User: The target is the DNA mimic protein DMP19 C-terminal domain-containing protein from Bacteroidota. How can a minibinder grip a surface so rich in acidic side chains, with aromatic rings scattered among them?

Target sequence: MKIDDILNLQNEEEIILKIGESIWKKTQYDYDNFSNLNEIERTFIYVDILEGQVNNGGFDQFFFNSSGDYTYEVLEAYENIGAYKTANLISEAINAFPKLPVSKDTETRRITMQDLSEEISEKWNQLDDKFYEYEENIMNYLIEYIKKNKEMI

Starting binder: MRLILRVEPRGPGRARVLWKYEDDPRRPGFSVSDPRDIAALAKYLAERGLEPVPGPSDSGFPLVIDLSAISEEELLAIVREFFARRR

Backbone model:
Amino acid sequence: MKIDDILNLQNEEEIILKIGESIWKKTQYDYDNFSNLNEIERTFIYVDILEGQVNNGGFDQFFFNSSGDYTYEVLEAYENIGAYKTANLISEAINAFPKLPVSKDTETRRITMQDLSEEISEKWNQLDDKFYEYEENIMNYLIEYIKKNKEMI
Amino acid sequence: MRLILRVEPRGPGRARVLWKYEDDPRRPGFSVSDPRDIAALAKYLAERGLEPVPGPSDSGFPLVIDLSAISEEELLAIVREFFARRR
């Protein structure tokens, strides 16, 4: 299915699913190697990863899982699509860690998270609530970003 | 560590696959899915001729599968095999 045909679908969720299908096939489903992706495709996949994790289990889940390996790439991806208010929420979640930068190593980061204070967990819960307000419609921002760069897909 | 699997309908001819490890106190419910594991399962399914769609657009569910080519029972058997191999 060509990119123009996908973008003409009536349902935004269907557009995202079809674009995601194409990009993940291009990676050969190798989570640890996105070298075959260009900047536009990486932006898509990083936004997709955080949306799935935070909508499912909040920032706590995002950082606990391998998604947190890409913490800074994800932050940049939200800036790339122009979702600056949401990017600020991500930045606040990052800055809640007792030591920065957030480790790219999953196990190291999980060990740090075992000892986090209740105050940090409460901060993440508050940021989750703001994220769920969806002040910036990320699905729409992402689709518009793809439309503007569709020749790169 | 005990693995629990479910397959739930996701519109006509589609289903989503959910899993959890029962003994993970930080991950209650079926919503504790690591994206590296999602991608690995998707690869396993794709190698078997299915067309998995890993991704979050489905409100945080990890994987969507088109059931037109496979029954729910067959899908669950493949998914169980995947997790059994990763012990």

Expert: It has to accommodate the charges while covering greasy surface, and any polar group it buries needs a partner. Every structure here, and every gain, loss or tie, is a computational estimate rather than a measurement.

User: The binder's loop residue Ser33 makes a backbone hydrogen bond to target Gln53. Would Ser33Gln be predicted to help or hurt?

Expert: Help. Gln33 keeps that bond and adds a backbone hydrogen bond to target Asn65, which may seat the loop better. This variant becomes the current lead.

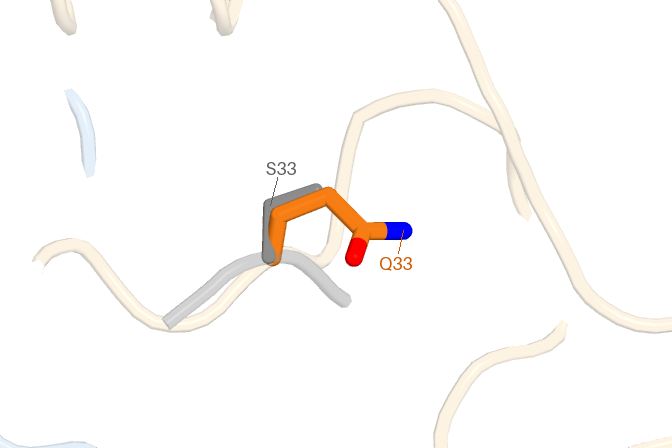
Ser33Gln, with no target residue near enough to draw; close-ups show old side chains gray, new ones orange and target residues blue. Only one of the repeated predictions is pictured each time, with dashes for its possible hydrogen bonds; only those that persist from model to model count as bonds in the text.

User: Loop residue Gly55 only grazes target Asp48. Classify Gly55Arg as affinity-enhancing, affinity-reducing or neutral in the model.

Expert: Affinity-reducing, so it is dropped. Arg55 rests against target Leu17, but binder Arg10 and Arg14 lose their salt bridges to target Glu13 and Glu14. Replacing a flexible glycine may shift the loop and its neighbors.

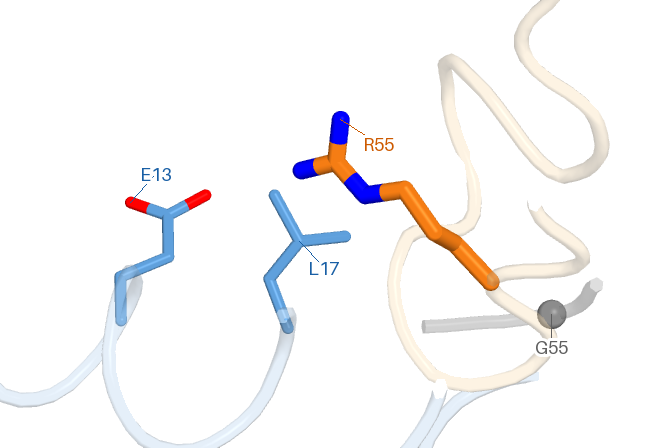
Gly55Arg, with target Glu13 and Leu17.

User: Pro56 lies against target Leu17, while Lys20 and Ser59 have no steady partners. Is Lys20Glu/Pro56Ala/Ser59Glu predicted to hold on as well as before?

Expert: Yes, about as well, and the current lead stays. Neither glutamate engages the target, and Ala56 just brushes target Leu17 and Asp48. New contacts from binder Phe30 may offset the hydrogen bonds lost at binder Gln33 and Ser57.

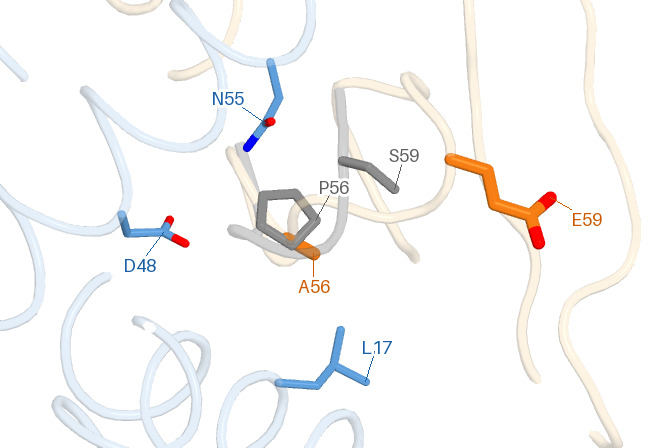
Pro56Ala/Ser59Glu, with target Leu17, Asp48 and Asn55.

User: Pro35, in the first helix, nestles among target Tyr31, Gln53, Asn65 and Ser67. Ser57 hydrogen-bonds to target Asp48, and Asp58 sits against target Glu13. With Pro35Trp/Ser57Leu/Asp58Lys, does predicted binding go down?

Expert: Yes, sharply, and the model finds no reliable placement for the binder. Tryptophan may be too large for proline's niche, and leucine cannot make serine's side-chain hydrogen bond, but the three edits can't be separated.

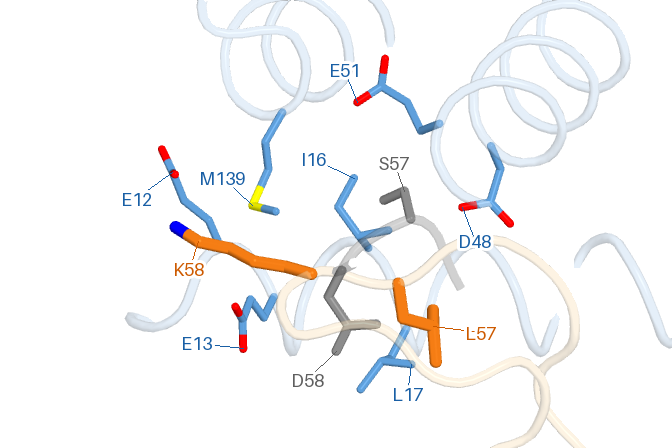
Ser57Leu/Asp58Lys laid onto the earlier design's pose, with target Glu13, Asp48 and Glu51.

User: Arg14 pairs with target Glu14, Gln33 has its two backbone bonds, and Ala39 touches target Trp24 and Tyr31. Does Arg14Glu/Gln33Asn/Ala39Gly make the modelled binder stickier?

Expert: No, far less sticky. Glu14 on the binder has no steady partner, Asn33 keeps only the bond to target Gln53, and Gly39 hardly reaches target Tyr29. Losing a salt bridge, a hydrogen bond and aromatic packing together probably adds up.

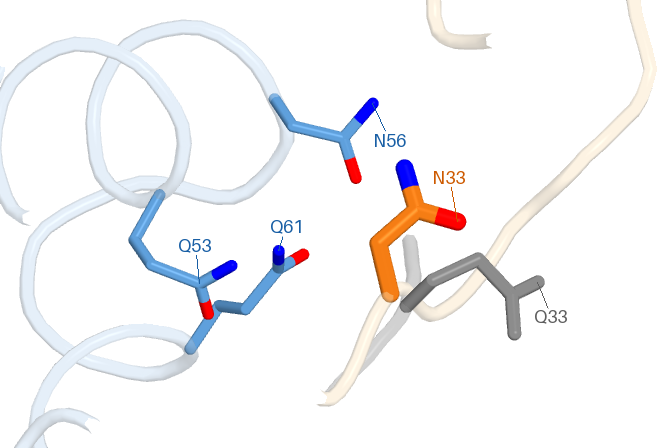
Gln33Asn, with target Gln53, Asn56 and Gln61.

User: Val32 makes a backbone hydrogen bond to target Asn56. Binder Glu51 pairs with target Lys25 but lies near target Glu21, and Leu63 has no steady contact. What would you expect from Val32Asn/Glu51Arg/Leu63Ile?

Expert: Expect stronger binding, probably; this becomes the current lead. Asn32 meets target Gln61 and hydrogen-bonds to target Asn65, while Ile63 stays off the interface. Arg51 turns repulsion from target Glu21 into a salt bridge, though it sits near target Lys18. Either new polar contact could explain the gain.

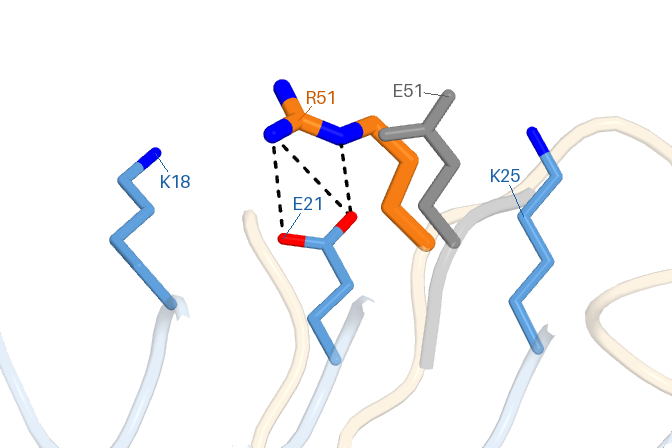
Glu51Arg, with target Lys18, Glu21 and Lys25.

User: Arg36, in the first helix, bridges target Asp32 and Asp69 and contacts target Tyr31 and Ser66. Arg14 and Asn32 have the partners just described. Would Arg14Val/Asn32Gln/Arg36Leu help or hurt in the prediction?

Expert: Hurt, badly, with no dependable pose emerging. Replacing both arginines with hydrophobic residues removes the charges behind three salt bridges, a plausible cause, although Asn32Gln may contribute.

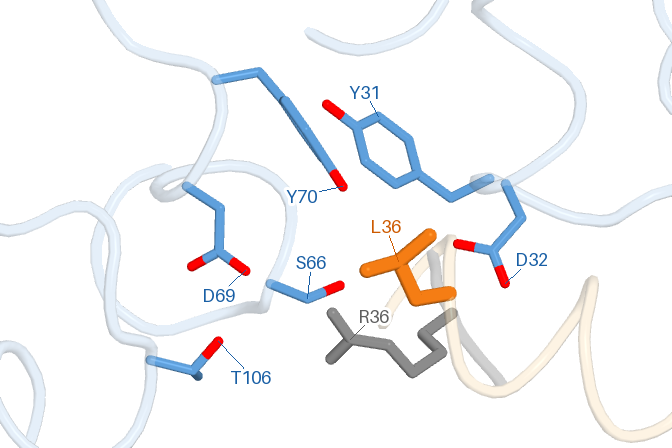
Arg36Leu, with target Tyr31, Asp32, Ser66 and Asp69.

User: Loop residue Asp34 hydrogen-bonds to the side chain and backbone of target Ser66 and pairs with target Arg110. Ala39 touches target Trp24, and Asp58 still neighbors target Glu13. How does the model classify Asp34Gln/Ala39Val/Asp58Glu?

Expert: Strongly affinity-reducing, again without a trustworthy pose. Glutamine lacks the charge to pair with target Arg110, and valine may crowd the target's aromatic rings. This variant can't tell us which edit matters most.

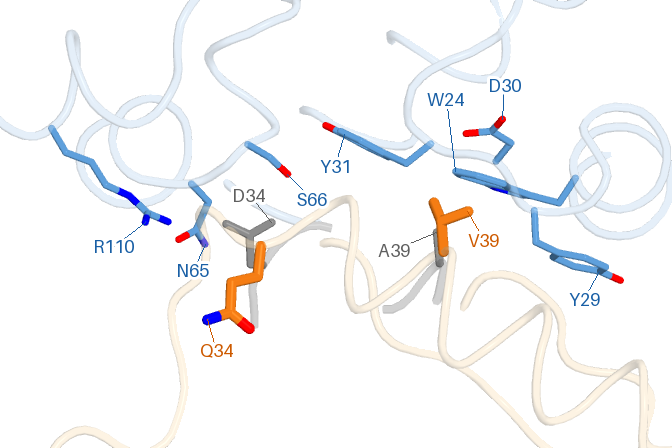
Asp34Gln/Ala39Val laid onto the earlier design's pose, with target Trp24, Tyr31, Ser66 and Arg110.

User: Arg26 skims target Phe64, Arg36 bridges its two target aspartates, and Asp58 lies by target Glu13. Is Arg26Val/Arg36Lys/Asp58Ser expected to hold on as well as the current lead?

Expert: Yes, just as well, though it isn't adopted. Val26 leans on target Phe64, and Ser58 on target Met139. Lys36 keeps the bridge to target Asp32 but loses the one to Asp69. Lysine seems a workable substitute, unless gains elsewhere mask its cost.

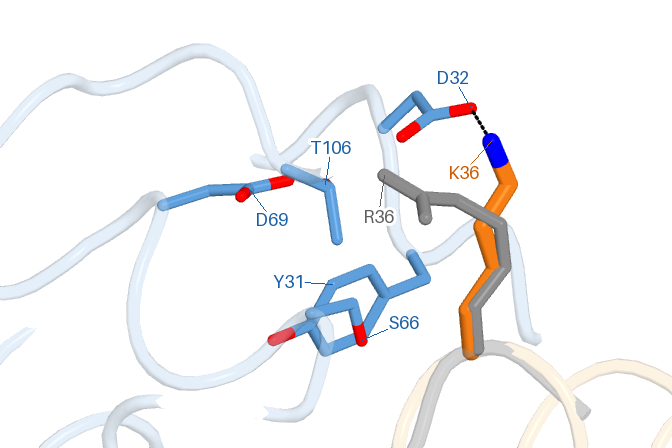
Arg36Lys, with target Tyr31, Asp32, Ser66 and Asp69.

User: Arg10 and Phe30 have no steady target contact in the current lead, and Asp58 faces the like charge of target Glu13. If I introduce Arg10Phe/Phe30Lys/Asp58Phe, does predicted binding go down?

Expert: No, it goes up, making this the current lead. Phe58 settles against target Ile16, Glu51, Ile138, Met139 and Leu142, a largely hydrophobic patch. Phe10 and Lys30 only brush target Leu17 and Asp60, respectively. Trading repulsion for a well-packed ring is the likeliest explanation, though that edit isn't isolated.

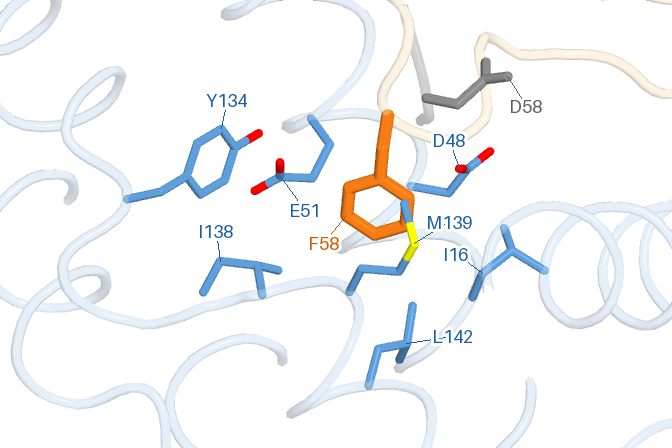
Asp58Phe, with target Ile16, Glu51, Ile138, Met139 and Leu142.

User: Loop residue Arg26 now rests on target Phe64, near the positive charge of target Arg110. Does Arg26Leu make the binder stickier in the model?

Expert: No, about equally sticky, so Arg26 stays. Leu26 removes the charge conflict but makes only glancing contact with target Phe64, and the two effects may cancel.

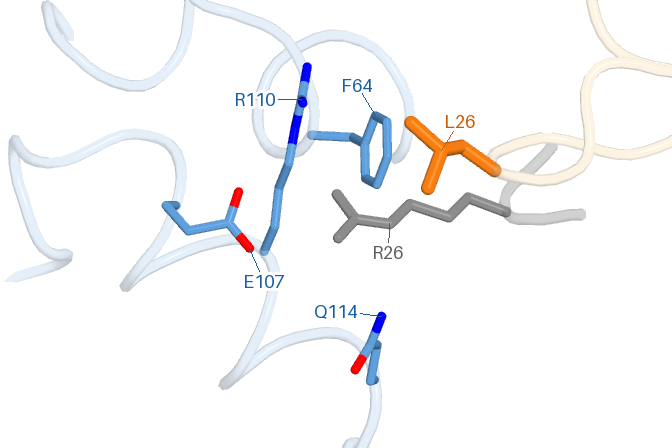
Arg26Leu, with target Phe64 and Arg110.

User: Pro54, on a strand, lies against target Trp24 and Tyr29. Ser57 grazes target Asp48, and Phe58 covers its patch. What would you expect from Pro54Asn/Ser57Arg/Phe58Asp?

Expert: Expect weaker binding, likely. Asn54 hydrogen-bonds to target Asp48, and Arg57 adds a salt bridge to it plus backbone bonds to target Glu13 and Asn55. But Asp58 scarcely reaches target Asn55. The new polar contacts apparently don't repay the hydrophobic packing lost at 54 and 58.

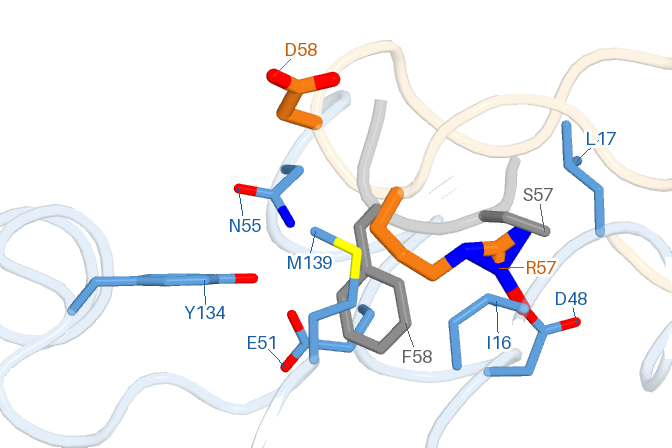
Ser57Arg/Phe58Asp, with target Ile16, Asp48, Glu51, Asn55 and Met139.

User: Arg51 pairs with target Glu21, Pro56 hardly contacts target Asp48, and Phe58 sits on the same patch. Is Arg51Gln/Pro56Ser/Phe58Leu predicted to help or hurt?

Expert: Hurt. Gln51 trades the salt bridge for a hydrogen bond to target Lys25, and Ser56 makes little contact. Leu58 reaches only target Glu13 and Met139, suggesting that hydrophobicity without the ring's size and shape falls short, though the lost bridge may also matter.

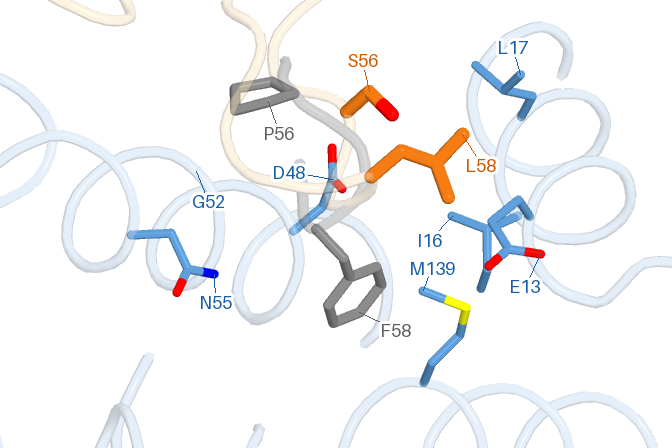
Pro56Ser/Phe58Leu, with target Glu13, Leu17, Asp48 and Met139.

User: Loop residue Ser31 lightly brushes target Asn56 and Gln61. Where does Ser31Pro fall in predicted affinity?

Expert: Neutral, and the current lead is unchanged. Pro31 rests on target Asn56 without altering other contacts, so this position seems to contribute little.

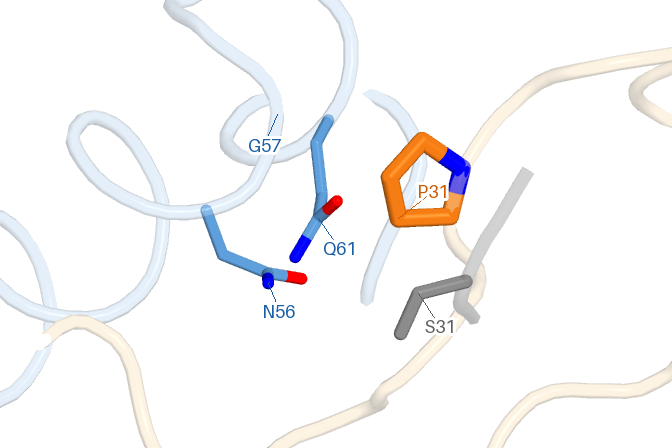
Ser31Pro, with target Asn56 and Gln61.

User: Gln33 bonds through the backbone to target Gln53, Asp34 holds target Ser66 and Arg110, and Pro54 touches target Trp24 and Tyr29. Does Gln33Met/Asp34Tyr/Pro54Gln hold on as well in the model?

Expert: No, far less well. Met33 makes backbone bonds to target Gln53 and Asn65, but Gln54 retains only target Trp24. Tyr34 loses the hydrogen bonds and salt bridge, and binder Pro35 and Arg36 lose contact with target Ser67 and Ser66. That points to position 34 without isolating it.

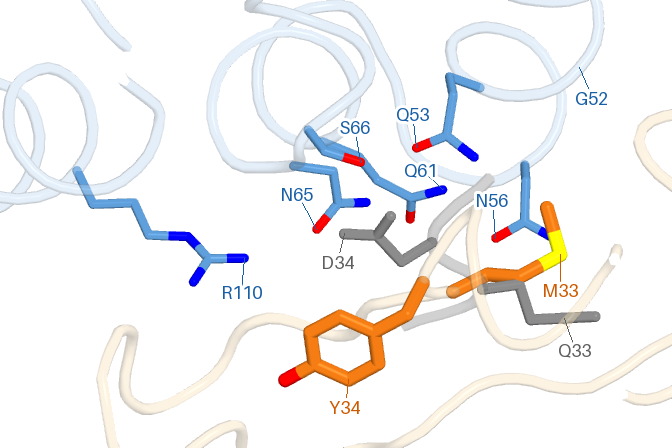
Gln33Met/Asp34Tyr, with target Gln53, Asn56, Asn65, Ser66 and Arg110.

User: Loop residue Phe61 has no steady target partner. With Phe61Leu, does computed binding go down?

Expert: No, it holds steady, and Phe61 is kept. Leu61 also stays clear of the target, which probably explains the indifference.

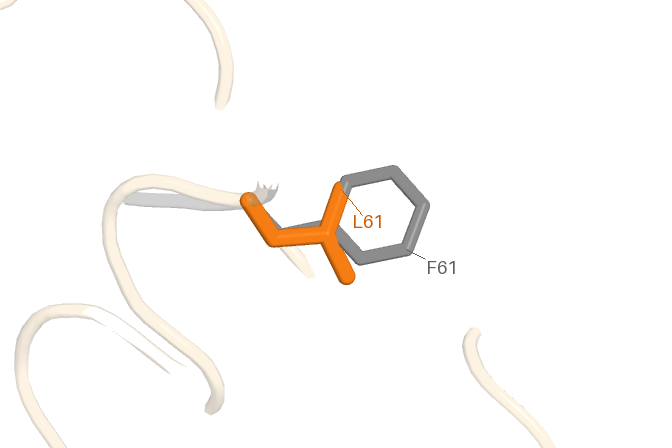
Phe61Leu, with no target residue near enough to draw.

User: Asp34 touches target Asn65 and has its bonds to target Ser66 and Arg110. Is Asp34His predicted to make the binder stickier?

Expert: No, much less sticky. His34 still touches target Asn65 and Ser66, but the Ser66 hydrogen bonds vanish and the Arg110 salt bridge becomes a hydrogen bond. Binder Ala39 also loses its aromatic contacts. This lone edit suggests that the compact carboxylate anchors the region, consistent with the variants carrying glutamine or tyrosine here.

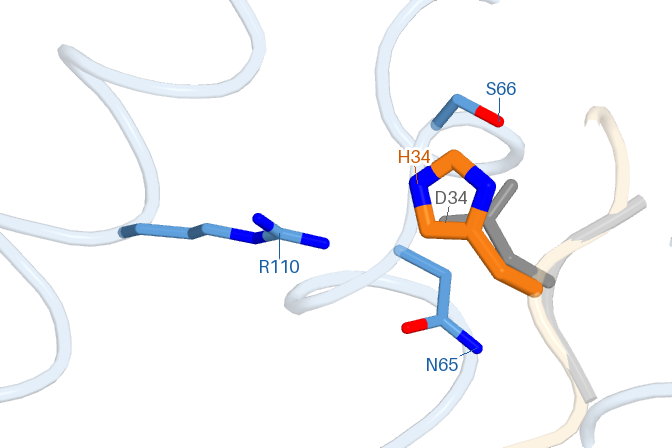
Asp34His, with target Asn65, Ser66 and Arg110.

User: Which design comes out best overall?

Expert: The one carrying Arg10Phe/Phe30Lys/Val32Asn/Ser33Gln/Glu51Arg/Asp58Phe/Leu63Ile. It is predicted to bind far better than the start, with a confidently modelled interface.

Final binder: MRLILRVEPFGPGRARVLWKYEDDPRRPGKSNQDPRDIAALAKYLAERGLRPVPGPSFSGFPIVIDLSAISEEELLAIVREFFARRR

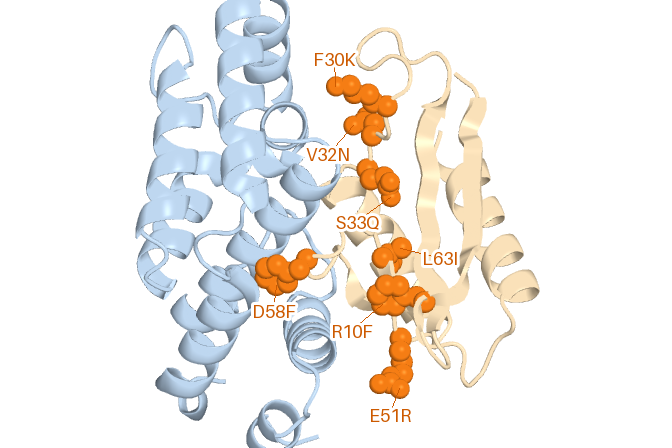
The whole final complex, with the target pale blue, the binder pale orange and side chains that differ from the start as orange spheres.

User: So what does this target want from a binder?

Expert: The predictions favor an anchor at binder positions 33 to 36: glutamine at 33, aspartate at 34 for target Ser66 and Arg110, compact proline at 35, and a positive side chain at 36 for target Asp32 and Asp69. They also favor arginines at 14, 27 and 51, facing target Glu14, Asp60 and Glu21.

For packing, they favor Ala39 and Pro54 against the target's aromatic Trp24, Tyr29 and Tyr31, and phenylalanine at 58 on the patch around target Ile16, Ile138, Met139 and Leu142. Binder positions 26, 31 and 61 appear tolerant.

The clearest things to avoid are replacing Asp34 and putting arginine at 55. Less certainly, because those edits come in groups, the predictions disfavor bulk at 35, removing the positive charges at 14 and 36, and giving up hydrophobic packing for extra polar contacts.